Designing a minibinder against a Carnobacteriaceae thioredoxin

The target is thioredoxin from Carnobacteriaceae: MKKITKLLTIFSFFLILAACQQNHQVSQAIQEINIEQVDTLPENSIVLFGKASCSACQKAKPILETVLKQENKTMYYLNFDKYTDDKYADKVSDILSTYNFSSVPTVVKIAGNHTAKETLKPSDLKQENITEVFKTFIK

The starting binder is: NDALDAANGAGSQNLSPLQLRRAIRRQLFKVMHKYGIMFDSASASESFNKLTDELLEMVLASEDDKSPREIIEENYDEVVDALKEIHAAAEAAQ

Structure prediction before any mutation:
């Protein structure tokens, strides 16, 4: 009978829960990431690719954030304005190529093979019905 | 093993048209990054795709099996000018 070994796994489970709980008490609907983190994101992660200096991005981002809060969801944000130095040329180019976009703002739902499963293009994010479009996208 | 080496050596020149198009896009994005260009309109994306397809035709027509990088480097000033014109037109159309 192996009753004692089964109880020890419960102890590890509590440690995992405590770590997750601590991070969720300060809900951030949009979490900015570093460019190196993009390739580590799990499948079905939602990523906004944008620029802080982009007018269309500035208009879309708060609307997307409101939807995320209403739906209790999180989206990652990559701000390309932080990566203009020549040393990032290859990584920026790889992201644009890998996720198959050429303009911002672009929202991507990540597939497990590091591609875009679903995409909202700049034209999708400028529509009057952006709230309903995005609600459907993040489901 | 000589068979494994031969297969590895031949891989780069056997790219499909789709893989070549992706390589051209990657090279164009590197040029854009150097000149501080990132598009923020649908019209710029359409013009960019047209430029990409024109360069793809040049790569596919090359009798020397020139790579996307080589085709873009040989036409560098024209590519830079095209990218700058796409960007300026998109800003004006606003």

All structures and binding changes here are computed predictions, not experimental observations.

If M38D and S45A go into the binder, is the complex predicted to be more or less stable? Much less stable. In the starting design, the binder's loop residue M38 rests against target K51, F80, L96 and V104, while S45 in its third helix hydrogen-bonds to target S102 and S103. The variant has no reliable docked position. Aspartate plausibly suits that largely greasy patch poorly, though the alanine also removes a hydroxyl. The starting design remains the current lead.

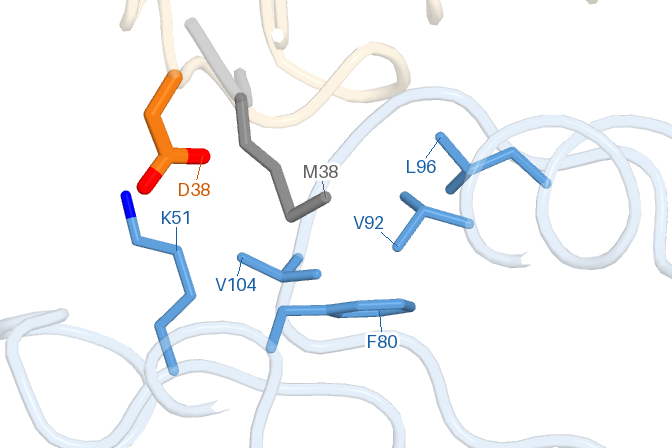
M38D, overlaid on the earlier pose, near target K51, F80, L96 and V104, with the old side chain gray, the new one orange and target residues blue. Only one of the repeated predictions is pictured each time, with dashes for its possible hydrogen bonds; the text goes by what most predictions agree on, which may be fewer bonds.

Following R22H and D40W, how does predicted binding compare with the current lead? It is far worse. Binder R22, in the second helix, only grazes target S97, and loop residue D40 lies against target C54 and V104. Tryptophan may be too bulky there, but with no dependable model of the complex, neither swap can be singled out. Both are dropped.

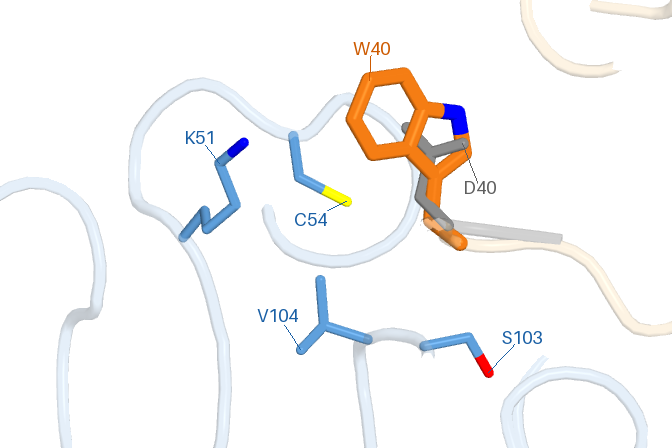
D40W beside target K51, C54, S103 and V104.

What is the expected outcome of R25Q with F29Y? Probably much diminished binding, so the lead stands. On the binder's second helix, R25 hydrogen-bonds to target N100 and the backbone of F101, and F29 nestles among target S93, L96, S97 and S102. The variant finds no convincing placement. Glutamine has less reach than arginine, and tyrosine adds a hydroxyl that the snug site may not accommodate.

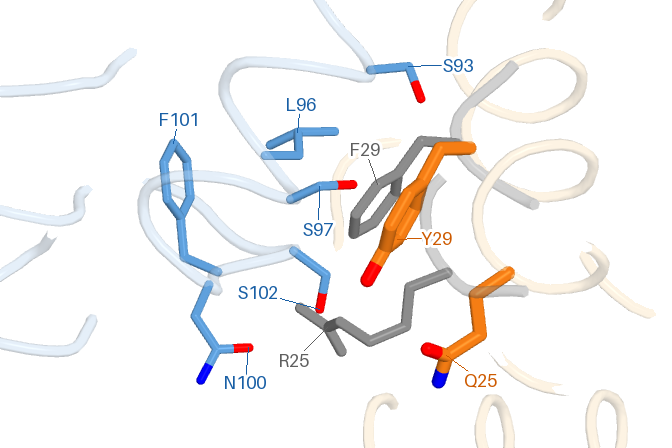
F29Y and R25Q with target S93, L96, S97 and N100 to S102.

Should R26Y with T52V be considered a gain-of-binding variant? Yes, it is predicted to gain a great deal. Binder R26, on the second helix, forms a salt bridge with target D94, whereas the new tyrosine lies against both S93 and D94. A broad ring covering the target helix may be worth more than an exposed charge pair. Binder position 52, in the third helix, makes no lasting target contact before or after, although valine could help indirectly through the fold. This variant becomes the current lead.

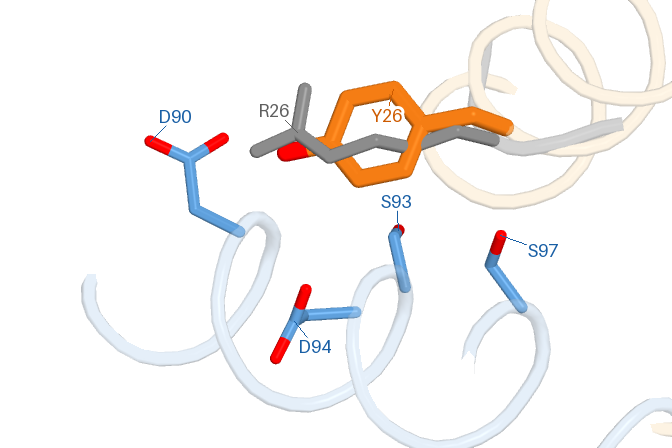
R26Y beside target D90, S93, D94 and S97.

True or false: adding F29Q and D40L makes the binder hold the target less tightly than the current lead does. True, far less tightly in the prediction. Binder F29 gives up the ring that fits against target L96 and the nearby serines, while D40 only brushes target C54 and V104 in this lead. No trustworthy arrangement emerges. The lost ring seems the likelier cause, and neither swap is kept.

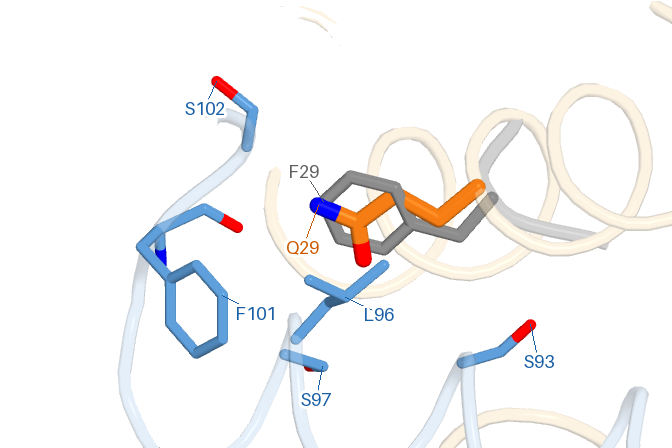
F29Q, overlaid on the earlier pose, among target S93, L96, S97, F101 and S102.

Might Y26N with F29Q make this a weaker binder? Yes, it is modelled as much weaker. This step replaces neighboring rings on the binder's second helix, Y26 over target S93 and D94, and F29 next to target L96. Small polar amides presumably cannot cover the same surface, and the model no longer settles on a complex. The lead is unchanged.

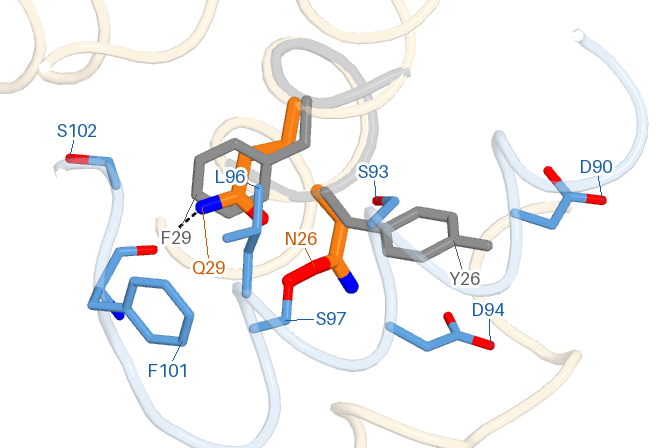
F29Q and Y26N facing target D90, S93, D94, L96, S97 and S102.

If V31I and S45A go in, is the computed complex more or less stable? More stable. Binder position 31, in the second helix, has no steady contact with the target as either residue. A45 gives up serine's hydrogen bonds to target S102 and S103 and hardly reaches them. Elsewhere, binder Y26 gains a hydrogen bond to target D94, and D40 settles against target C54. Better internal packing or alanine's preference for helices could be responsible. Both swaps carry forward, and the tolerance of A45 here suggests that M38D was the trouble in the first step.

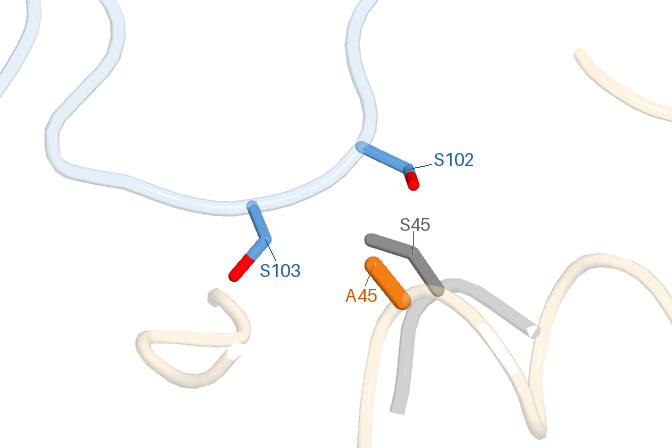
S45A next to target S102 and S103.

Following K30H and H33L, how does the binder compare with the current lead? It is predicted to bind far worse. Both sit on the binder's second helix. K30 forms a salt bridge with target D90 and a backbone hydrogen bond to S93, while H33 hydrogen-bonds to the backbone of target Y83 and fits against T84, A89 and V92. The variant cannot be placed with confidence and is discarded. Histidine is short and mostly uncharged, and leucine's side chain cannot hydrogen-bond, so either swap could be costly.

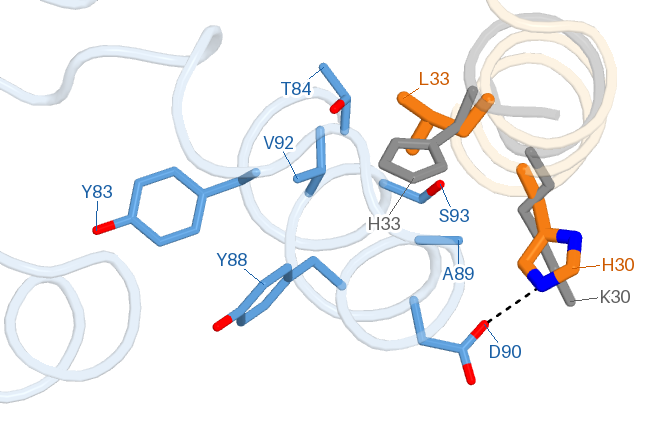
H33L and K30H near target Y83, T84, A89, D90, V92 and S93.

What is the expected outcome of N1R with F48S? Probably a large loss of binding. N1, at the binder's tip, only skims target D94, and F48 in the third helix leans on target S102. The docking becomes uncertain. Arginine might seem a good partner for D94, but serine removes a large ring that may also brace the binder's own helices. The lead stays.

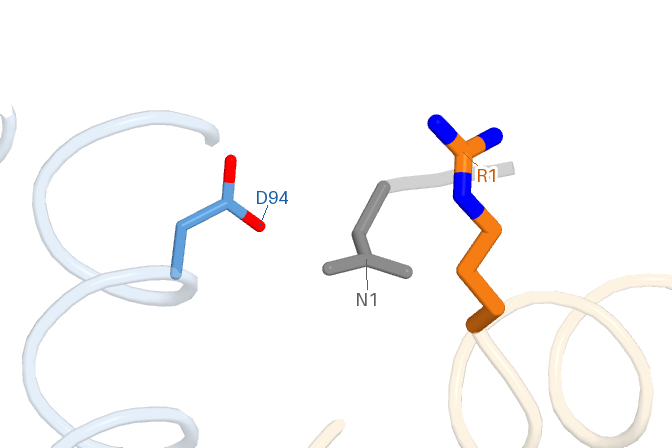
N1R, overlaid on the earlier pose, near target D94.

Should K30Y with A45P be considered a gain-of-binding variant? No, it is predicted to lose heavily. Tyrosine cannot reproduce the salt bridge from binder K30 to target D90. Binder A45 has little contact with target S102 and S103, but proline could distort the third helix beside them. No reliable complex is available to separate these ideas, and the pair is set aside.

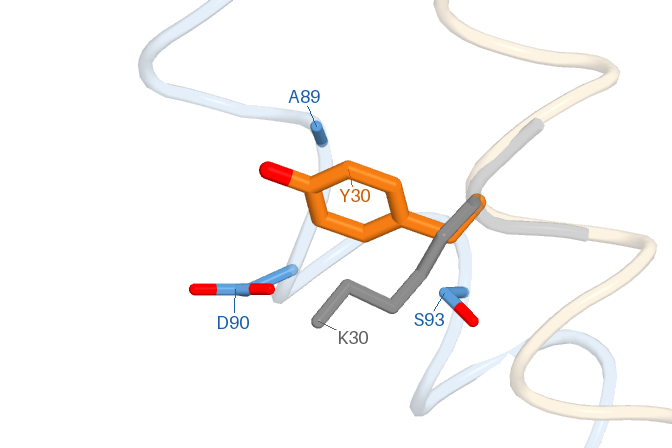
K30Y beside target A89, D90 and S93.

True or false: the variant with Y26D and F48L binds less tightly than the current lead. True, and the computed drop is large. Binder Y26 covers target S93 and D94 and hydrogen-bonds to the latter, while F48 rests on target S102. The variant has no well-defined fit and is not kept. Aspartate would put negative charge beside D94, and leucine may fill less space than the ring it replaces.

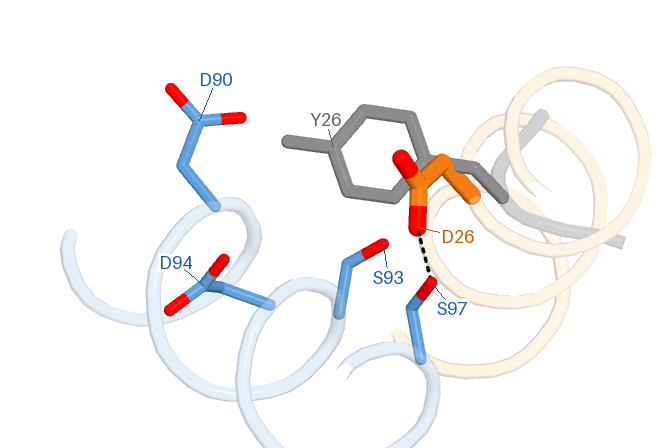
Y26D facing target D90, S93, D94 and S97.

Might A10M with E91K make this a weaker binder? Not weaker; it is in fact predicted to be stronger. Binder loop position 10 has no persistent target contact with either side chain. E91, in the binder's fourth helix, has none either, and the new lysine sits near target K51, a pairing of like charges that would ordinarily be unfavorable. These contacts do not explain the gain. The variant becomes the current lead.

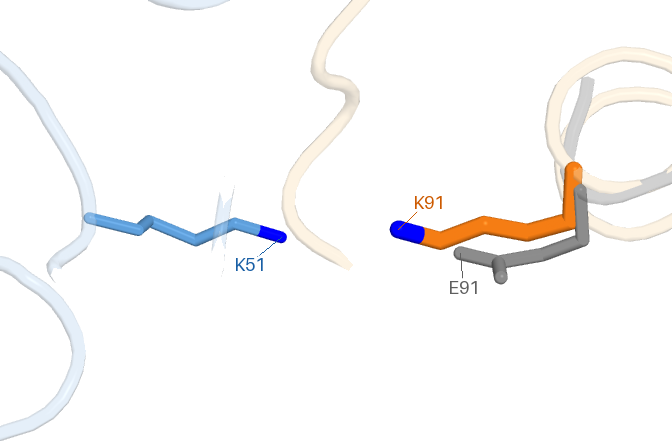
E91K near target K51.

If Y26F and M38Q go in, is the modelled complex more or less stable? Much less stable. Phenylalanine keeps the ring of binder Y26 but lacks a hydroxyl for bonding to target D94. Binder M38 lies against target K51, F80, L96 and V104, and its backbone now hydrogen-bonds to K51. Glutamine is similar in length but polar, so it may suit that patch poorly. The binder's position becomes unclear, and the lead holds.

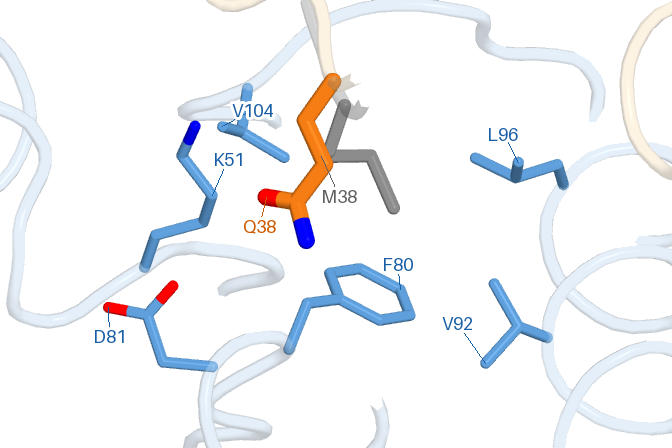
M38Q, overlaid on the earlier pose, among target K51, F80, V92, L96 and V104.

Following F29P and A45N, how does predicted binding compare with the current lead? It is far worse. Proline removes binder F29's ring from between target S93, L96, S97 and S102, and probably kinks the second helix too. Asparagine replaces an alanine only loosely touching target S102 and S103. No credible complex results, as with the earlier replacements of F29, and both swaps are dropped.

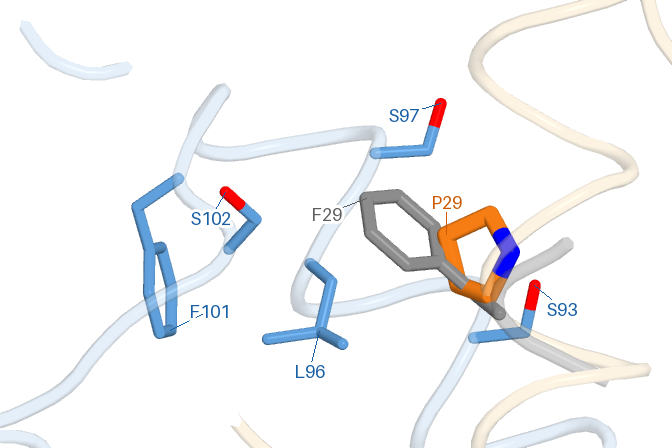
F29P beside target S93, L96, S97, F101 and S102.

What is the expected outcome of R25N with Y26W? Probably sharply diminished binding. Asparagine may be too short to retain binder R25's hydrogen bonds to target N100 and F101. Tryptophan is aromatic like binder Y26, but larger, and may not sit the same way over target S93 and D94. The model offers no secure placement, so the lead remains.

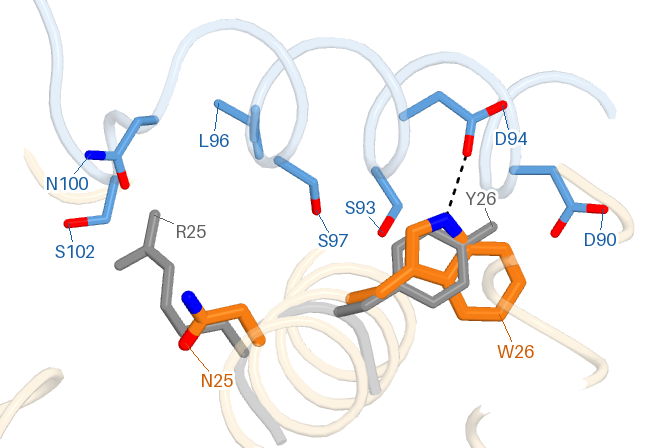
Y26W and R25N near target S93, D94, S97 and N100.

Should M38Q with F39I be considered a gain-of-binding variant? No, a large loss is predicted. Binder M38 again trades its greasy contact with target F80, L96 and V104 for a polar amide. Its loop neighbor F39 rests on target S103 and makes backbone hydrogen bonds to S103 and V104. Isoleucine could keep those in principle, but its branched shape may shift the loop. The variant docks unreliably and is left behind.

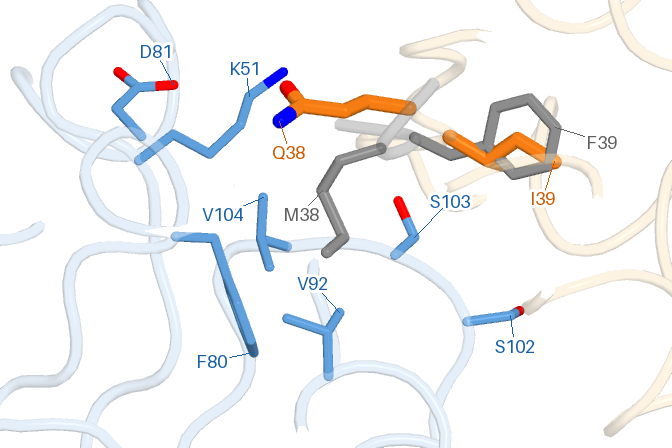
M38Q and F39I, overlaid on the earlier pose, near target K51, F80, S103 and V104.

True or false: the variant with R25Q and K30F binds less tightly than the current lead. True, according to the prediction, though it still docks. Binder Q25 keeps the hydrogen bond to target N100 but loses the one to F101. F30 lies against target A89 and D90 and keeps the backbone bond to S93, but the salt bridge is gone. Binder R22 now touches target N100, Y26 switches its hydrogen bond from target D94 to D90, and M38 loses target L96 and its backbone bond to K51. The new contacts apparently do not repay the losses, so the lead stays. That Q25 can dock here hints that F29Y did more of the damage earlier.

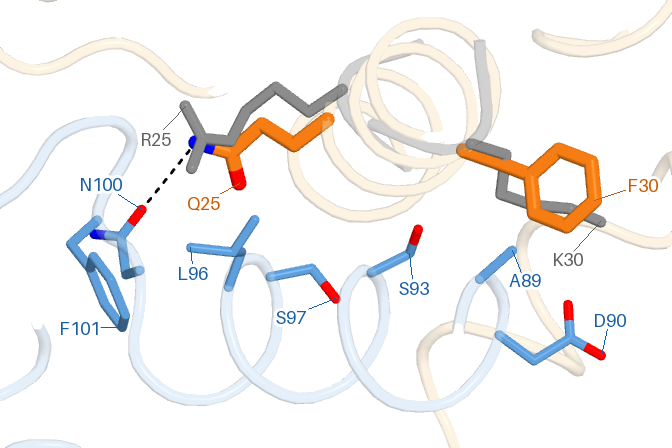
K30F and R25Q with target A89, D90, S93, N100 and F101.

The best design overall carries A10M, R26Y, V31I, S45A, T52V and E91K. It has a confidently modelled interface and is predicted to bind far better than the starting binder.

Its sequence is: NDALDAANGMGSQNLSPLQLRRAIRYQLFKIMHKYGIMFDSASAAESFNKLVDELLEMVLASEDDKSPREIIEENYDEVVDALKEIHAAAKAAQ

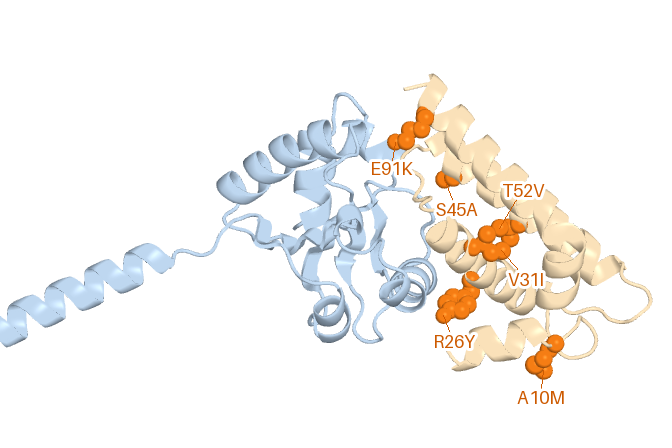
The final complex, with the target pale blue, the binder pale orange and side chains that differ from the start as orange spheres.

The predictions favor a binder whose second helix offers a long, positive R25 to target N100 and F101, a tyrosine at 26 to S93 and D94, and a phenylalanine at 29 to the surface around L96. On the same helix, they favor a positive K30 opposite target D90 and a hydrogen-bonding H33 against Y83 and T84.

In the following loop, they favor a nonpolar M38 against target F80, L96 and V104, and F39 with its backbone paired to S103 and V104. Binder D40 ends up in a salt bridge with target K51, and F48 supplies a ring against target S102. Alanine suffices at binder position 45.

The predictions argue against polar replacements at binder positions 29 and 38, shorter side chains at 25, loss of the charge at 30, large greasy residues at 40, smaller ones at 48, and proline in the contacting helices. Even other aromatics at 26 appear only in losing variants. Because every step pairs two swaps, these preferences are inferences and not the isolated effects of single residues.